Researcher: A tryptophan sits on a strand in this site, on a Nudix hydrolase domain-containing protein from Cystobacterineae. The binder is a nanobody, and both chains are numbered sequentially, without an antibody scheme.

Target: MKRWVDALARTGYRGAYTLARLYWLVRHPRTEGVFVGVWHAGRVLLLQNSYKHQLSMPGGGMDGGESPEQAGARELHEEVGLRVEASTLRPVFETVGTSENKDDHVRFLELDVDHEPTLTIDDREVTWAAFIDLDTALRLPVSPLVRAYLEHARSRR

Starting binder: EVQLVESGGGLVQPGGSLRLSCTTSTSVSRANIMGWYRQAPGKQRELVASIFPADKTDYADSMKGRFTISRDNARNTVFLEMNNLTTEDTAVYYCNALVRVGGGTDELYWGQGTQVTVSS

Predicted starting complex, target first:
């Protein structure tokens, strides 16, 4: 029972992702996105979304009226169950590039935690998450945006 | 320490098929991510295929439709089925596994590699 519901939700996320790309092409020719690098003891939180093939970090688009920090905090809670104050997220890296026939403006925020937090994933949007040391993360199949961030983090951390 | 041993490489004609195996010294159910990579002479090691928990798979674009990654947890083995091989697939093929070890950390382990040669 629960597994077919989760499969339908994952299928719906893939369909929604396709439609969202078309919607952005028509309605929002420039997109605003945020990712959050969550760090513990030299390890960064990676995850796999149900609608993507490559590893990513917590993140997503910004809702209307949100700051990047508010969007980052919301996405942390929605995707991995972390509750943090938006003010604890520090902007550290951003990139502007062309992806999917539009200009993407992506901001990377950072959060350093003293203890590895307990993660909560519901297997619908996020199917896997773990803290991975930086050098190992760079050897995994991460998305190009996350790779750029991790290379930037390697030069600073 | 986790050890990975690849097998199944060899010489094959273009258009042929091979099945690579990678056996782990630990349960593959403890491996969060396993994958196949390859390195051709003079090139950098590149991703071929990855397998994640819940049987999610990812393939490099050039391998789509020709290569299949799978695993057999009972045998602690991950496989790479390679079909319609060309000379451009000639490389040393490596498996890796991201395995949770003591203290709750994940560590990446590599095999020694197996040579695949596609030659007419």
């Amino acid at each position: 029972m629960k597994r077919w519901v989760d499969a339908l939700a994952r299928t719906g996320y893939r369909g929604a992702y396709t439609l969202a790309r078309l919607y952005w092409l028509v309605r929002h020719p420039r997109t605003e996105g945020v990712f959050v690098g969550v760090w513990h003891a030299g390890r960064v939180l990676l995850l796999q979304n149900s609608y993507k093939h490559q590893l990513s970090m917590p993140g997503g688009g910004m809702d209307g009226g949100e700051s990047p920090e508010q969007a980052g905090a919301r996405e942390l809670h929605e995707e991995v169950g972390l509750r943090v104050e938006a003010s604890t997220l520090r902007p550290v890296f951003e990139t502007v590039g062309t992806s999917e026939n539009k200009d993407d403006h992506v901001r990377f925020l950072e959060l350093d935690v003293d203890h590895e937090p307990t993660l909560t994933i519901d297997d619908r949007e996020v199917t896997w998450a773990a803290f991975i040391d930086l050098d190992t993360a760079l050897r995994l199949p991460v998305s190009p945006l996350v790779r750029a961030y991790l290379e930037h983090a390697r030069s600073r951390r | 320490e986790v050890q990975l041993v690849e097998s199944g490489g060899g010489l094959v004609q273009p258009g042929g098929s091979l099945r690579l195996s990678c056996t782990t010294s630990t349960s593959v159910s403890r491996a969060n991510i396993m994958g196949w990579y390859r390195q051709a002479p003079g090139k950098q090691r590149e991703l071929v295929a990855s397998i994640f928990p819940a049987d999610k798979t990812d393939y490099a674009d050039s391998m789509k439709g020709r290569f299949t990654i799978s695993r057999d947890n009972a045998r602690n083995t991950v496989f790479l089925e390679m079909n319609n091989l060309t000379t451009e697939d000639t490389a040393v093929y490596y498996c890796n596994a991201l395995v949770r070890v003591g203290g709750g950390t994940d560590e990446l382990y590599w095999g020694q590699g197996t040579q695949v040669t596609v030659s007419s």

Modeller: That tryptophan is the target's W128. Every structure and outcome here is a computed view of the interface, with no laboratory measurement behind it.

Researcher: Binder S50 in CDR2 grazes target P141, and D58 rests against target H53. Verdict on S50I/D58E?

Modeller: Strongly detrimental, by prediction. No reliable pose emerges. Both side chains grow, so crowding is possible, but neither edit can be singled out.

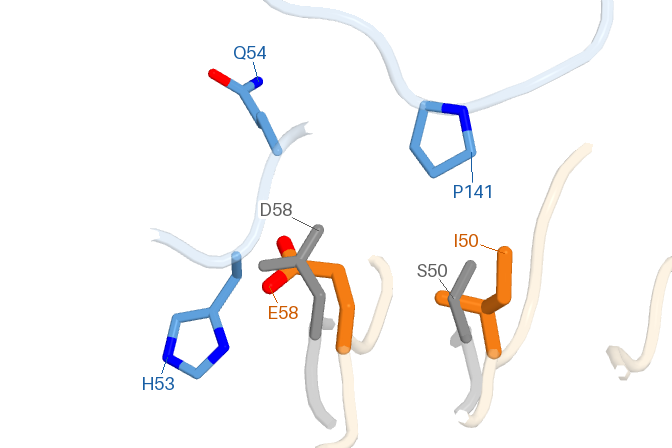
D58E and S50I near target H53, Q54 and P141, with old side chains gray, new ones orange and target residues blue. Each close-up shows one of several predicted models, with close polar atoms joined by dashes; some don't hold up in repeat predictions, and the text doesn't count them.

Researcher: In CDR3, L98 touches target W128 and I132, T105 touches R43, D106 touches I132, and L108 touches T136 and R139. Should L98P/T105D/D106F/L108V keep, gain or lose binding?

Modeller: It is likely to lose a great deal, and has no dependable placement. Proline may distort the loop and valine shortens a contact, though these edits are inseparable.

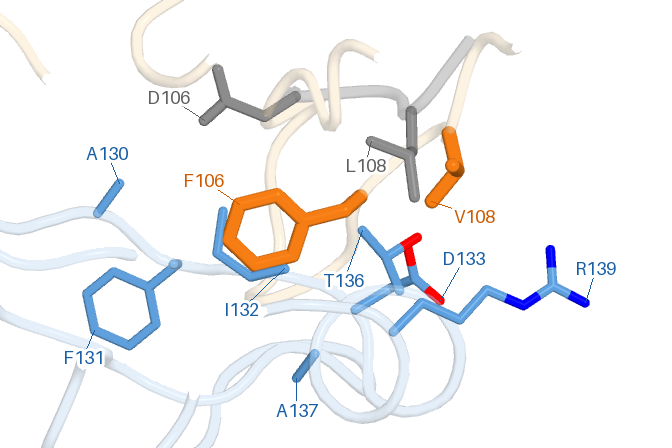
D106F and L108V laid onto the earlier pose, near target I132, T136 and R139.

Researcher: Would T105E alone, changing the threonine against target R43, compromise the hold?

Modeller: Unlikely; the predicted hold stays about the same. Glutamate keeps the packing and adds a salt bridge with R43, perhaps offset by the cost of shedding water. The working design is still the starting sequence.

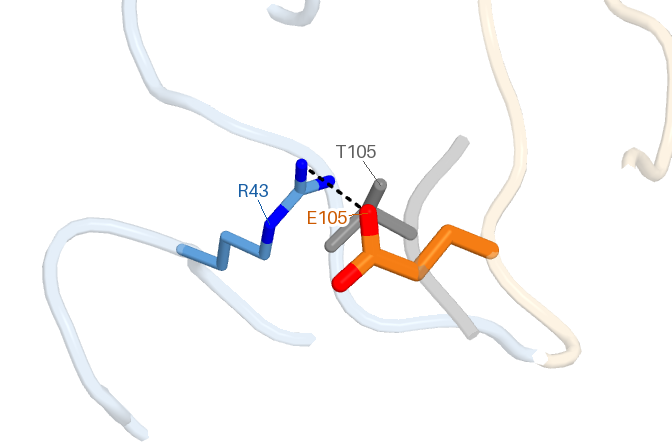
T105E beside target R43.

Researcher: Binder F52 lies against target Q48 and L55, and K56 hydrogen-bonds to the target's S50 backbone. Is F52L/K56V/D106L/L108I, which also alters the CDR3 contacts with I132, T136 and R139, a better or worse one to order?

Modeller: Far worse in predicted binding, with no trustworthy pose. Valine cannot make lysine's side-chain hydrogen bond, which is one possible cause among several.

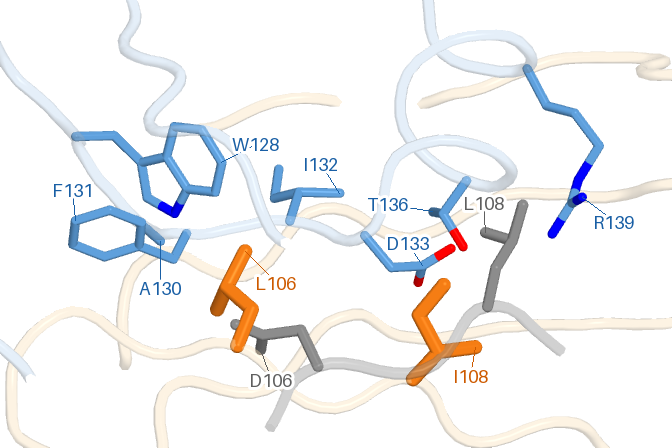
D106L and L108I near target W128, I132, T136 and R139.

Researcher: N32 in CDR1 leans on target W128, as L98 does. K56 reaches target S50, and L108 meets T136 and R139. Verdict on N32H/K56R/L98F/L108Y?

Modeller: Predicted to be highly detrimental. The binder finds no convincing position. Every replacement is bulkier, so together they may overfill the interface.

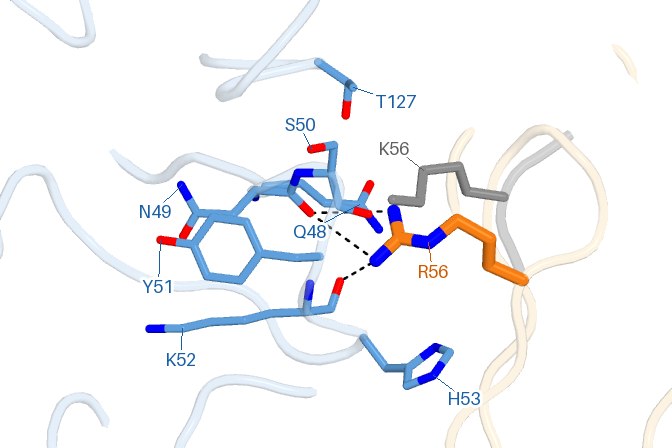
K56R near target S50, Y51, K52 and H53.

Researcher: Binder I33 contacts target L55 and W128, while K56 bonds to the S50 backbone. What is expected of binding with I33Y/K56E?

Modeller: A large loss is likely, and the pose is uncertain. Glutamate cannot donate a hydrogen bond to a backbone carbonyl, and tyrosine may be too big. Either could be responsible.

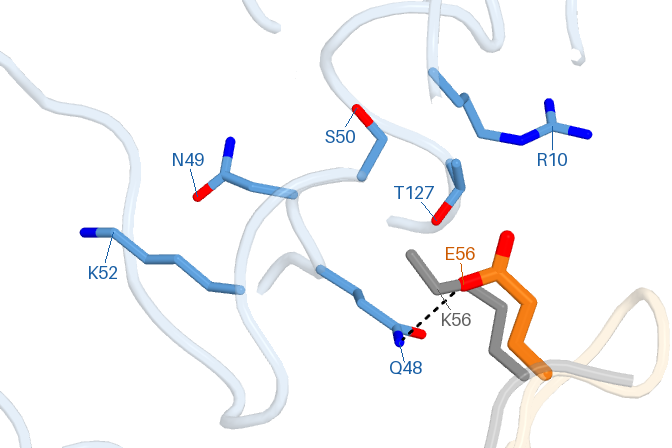
K56E near target N49, S50 and K52.

Researcher: Would L98I/L108F weaken the hold? These leucines cover target W128 and I132, and T136 and R139, respectively.

Modeller: Yes, probably severely; no credible complex is predicted. Both positions stay hydrophobic, which suggests that shape matters at one or both. The starting sequence remains the working design.

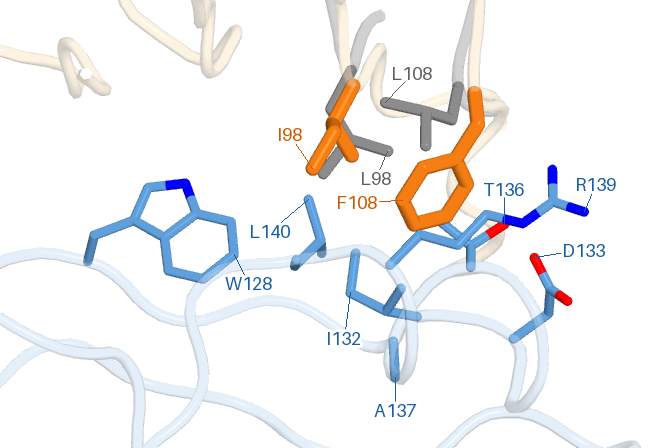
L108F and L98I laid onto the earlier pose, near target W128, I132, T136 and R139.

Researcher: P53 in the binder's CDR2 only brushes target W128. If I order P53S, should it bind better or worse?

Modeller: Much better, by prediction, and it becomes the working design. Serine has no stable contact itself. Elsewhere, K56 gains a hydrogen bond to the target's K52 backbone and L98 reaches L140, while packing is lost between D58 and target H53, D106 and I132, and L108 and R139. Binder R45 also nears the like-charged R139. Removing proline's backbone restraint may let the binder seat differently.

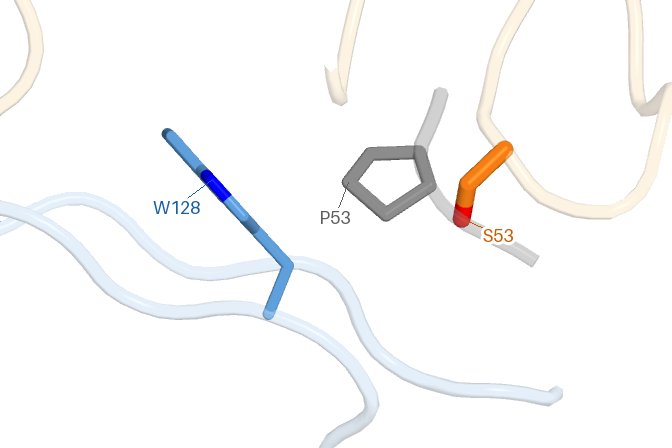
P53S near target W128.

Researcher: I33 now touches target L55. D106 hydrogen-bonds to W128, packs against it and A130, and pairs backbones with F131. Verdict on I33L/D106A?

Modeller: Beneficial in the prediction, so both edits carry forward. L33 meets target P141 instead. A106 loses the side-chain hydrogen bond and the A130 contact but keeps the W128 packing and F131 pairing, suggesting that the backbone matters more here than the carboxylate. K56 trades bonds to the target's N49 and K52 backbone for packing on Y51 and H53. The credit cannot be divided.

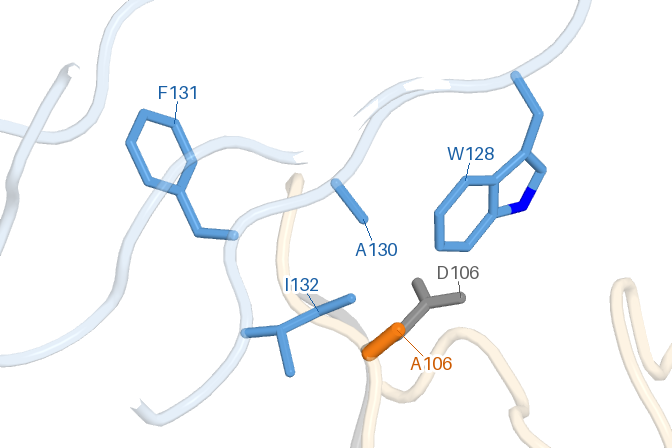
D106A beside target W128, A130 and F131.

Researcher: Binder S50 skims target P141, and K56 holds target S50, Y51 and H53. L98 covers W128, I132 and L140, and L108 covers T136 and L140. Does S50D/K56Q/L98I/L108I keep, gain or lose binding?

Modeller: It is expected to lose heavily. D50 makes only glancing contact and Q56 none that lasts. I98 loses I132, and I108 shifts onto it from T136 and L140. Framework Y37 also loses its backbone hydrogen bond and packing with target R139. Isoleucine branches nearer the backbone than leucine and may fit this patch poorly.

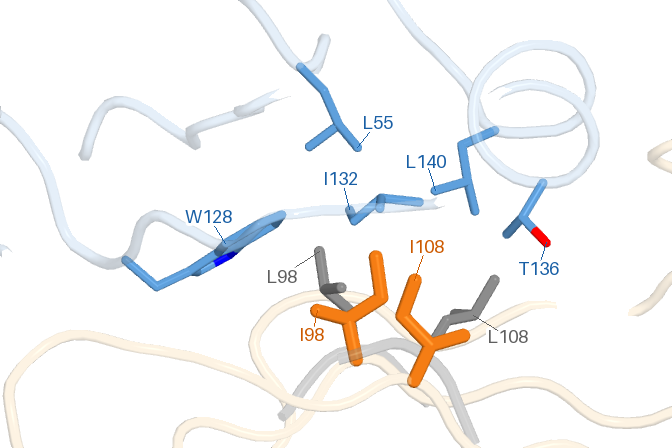
L98I and L108I near target W128, I132, T136 and L140, with the old binder laid onto the new pose.

Researcher: Binder E107 forms a salt bridge with target R43. Would E107D compromise the hold?

Modeller: Unlikely; the modelled hold hardly changes. Aspartate keeps the bridge, so either length seems to reach. The working design retains glutamate.

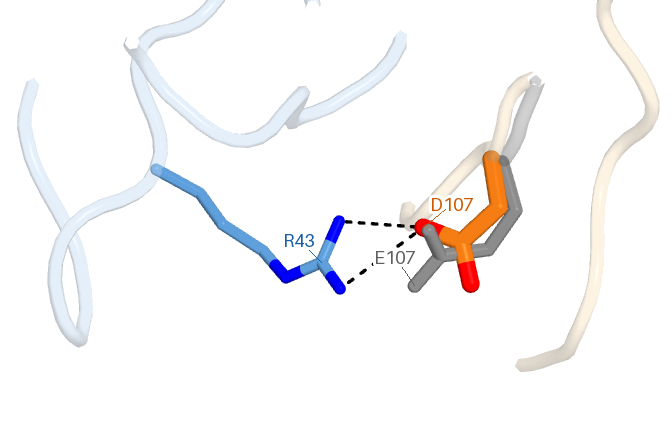
E107D beside target R43.

Researcher: F52 lies along target Q48, H53, Q54 and L55, and G102 has no regular partner. G104's backbone bonds to target E116 and F131, while T105 touches R43 and bonds to E116. Is F52M/G102S/G104N/T105A a better or worse order?

Modeller: Neither; predicted binding is similar, so it is not adopted. M52 keeps the same partners and S102 stays free. N104 adds packing on E116, L119 and F131 and a bond to the P117 backbone, and binder S53 bonds to Q48. However, A105 loses the E116 bond, and K56 loses target S50 and Y51. Gains and losses may cancel.

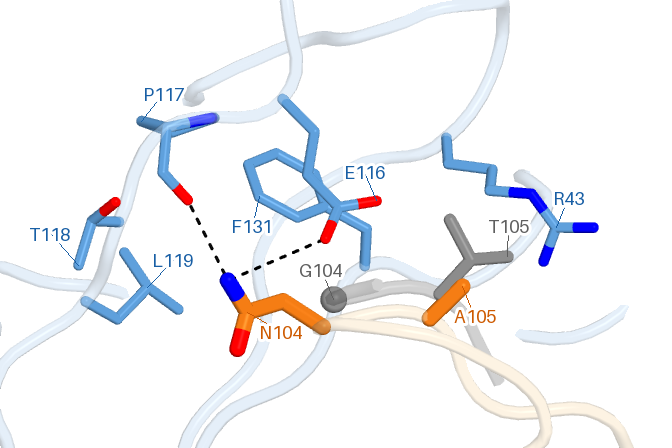
G104N and T105A near target R43, E116, P117, L119 and F131.

Researcher: Verdict on T105N/E107D, where both old residues contact target R43 and T105 also bonds to E116?

Modeller: Neutral, as modelled, leaving the working design unchanged. N105 keeps R43 but drops the E116 bond, D107 keeps the salt bridge, and A106's backbone gains a bond to R43. Threonine's bond to E116 appears dispensable here.

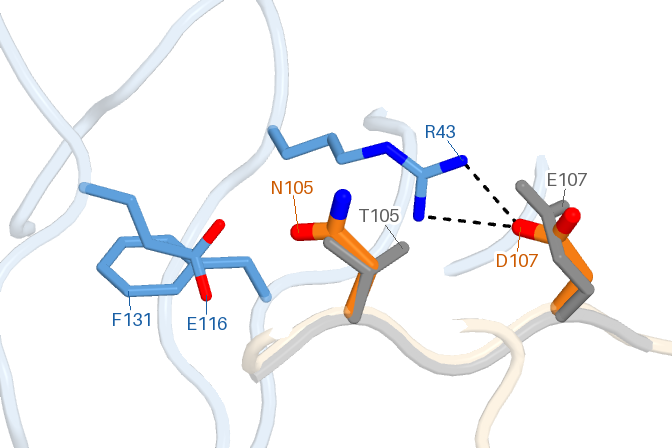
T105N and E107D near target R43, E116 and F131.

Researcher: Binder S50 grazes target P141, and T57's backbone bonds to target H53. L98 sits on W128, I132 and L140, and T105 meets R43 and E116. How should binding fare with S50V/T57S/L98F/T105S?

Modeller: A large loss is predicted, and the pose shifts. V50 still just skims P141, S57 loses its bond, and S105 only brushes L119 and A129. F98 adds L55 and A130, but L33 moves from P141 to W128 and Y37 lets go of R139. The ring may lever the binder out of place, though it is not isolated.

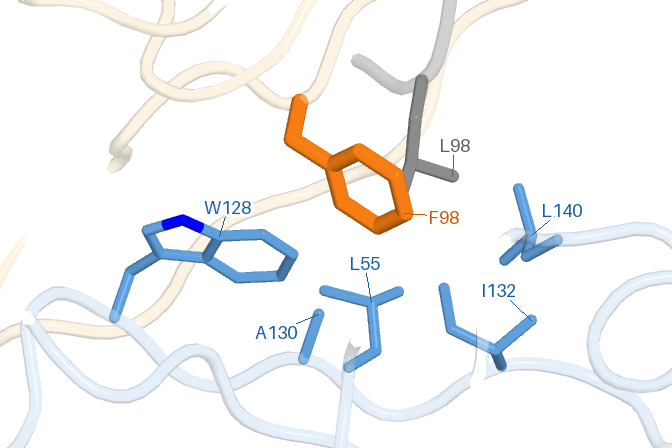
L98F among target L55, W128, A130, I132 and L140.

Researcher: N32 touches target W128, A54 has no lasting contact, D58 bonds to and packs on Q54, and G104's backbone bonds to E116 and F131. Would N32Y/A54N/D58N/G104T compromise the hold?

Modeller: Unlikely; the predicted hold tightens, and all four edits are kept. Y32 spans W128 and A130. N54 hydrogen-bonds to target Q48 and the S50 backbone, which K56 releases. N58 bonds to the H53 backbone and touches P141. T104 keeps glycine's backbone bonds, adds a bond to E116 and packs on E116, L119 and F131. Added packing and well-placed polar groups plausibly help, but no edit earns the credit alone.

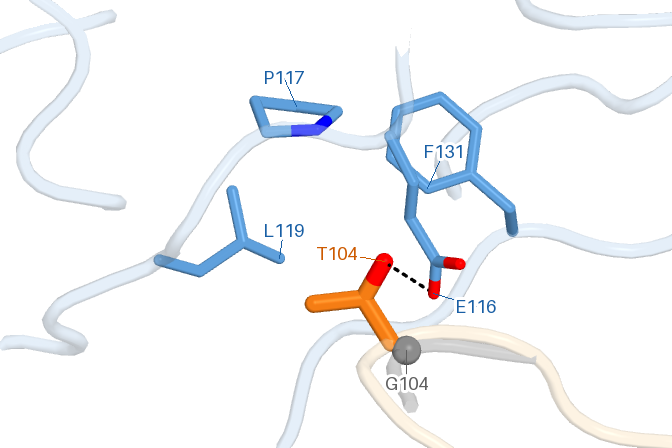
G104T beside target E116, P117, L119 and F131.

Researcher: Which design is best overall?

Modeller: That one, which carries N32Y/I33L/P53S/A54N/D58N/G104T/D106A. It has a confidently modelled interface and is predicted to bind far better than the start.

Final binder: EVQLVESGGGLVQPGGSLRLSCTTSTSVSRAYLMGWYRQAPGKQRELVASIFSNDKTNYADSMKGRFTISRDNARNTVFLEMNNLTTEDTAVYYCNALVRVGGTTAELYWGQGTQVTVSS

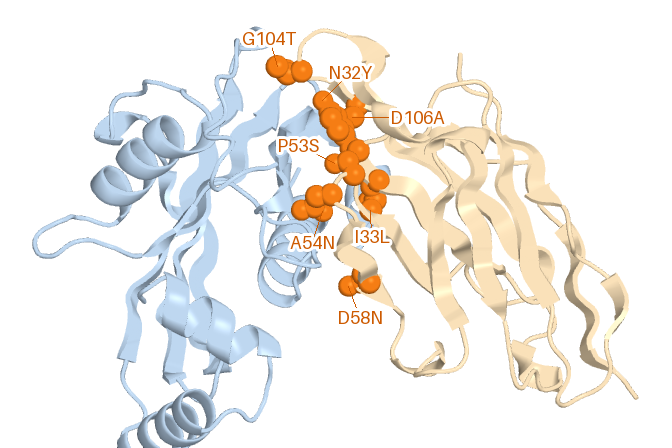
The final complex, with the target pale blue, the binder pale orange and side chains that differ from the start as orange spheres.

Researcher: What does this target want from a binder?

Modeller: The predictions favor covering target W128 with binder Y32, F52 and L98, with L98 and L108 extending over I132, T136 and L140. L33 and framework L47 meet P141, while Y37 holds R139.

In CDR2, they favor serine over proline at 53, asparagines at 54 and 58 to bond with the target's Q48 and loop backbone, and lysine at 56 against Y51 and H53. In CDR3, they favor T104 against E116, backbone pairing with F131 through T104 and a small A106, and either acidic residue at 107 for R43. Position 105 tolerates glutamate, alanine or asparagine in the combinations tried.

Avoid replacing binder S50, K56, L98 or L108 casually. Every variant altering one is predicted to bind far worse, although each also carries other edits. Extra contacts alone do not ensure a better prediction.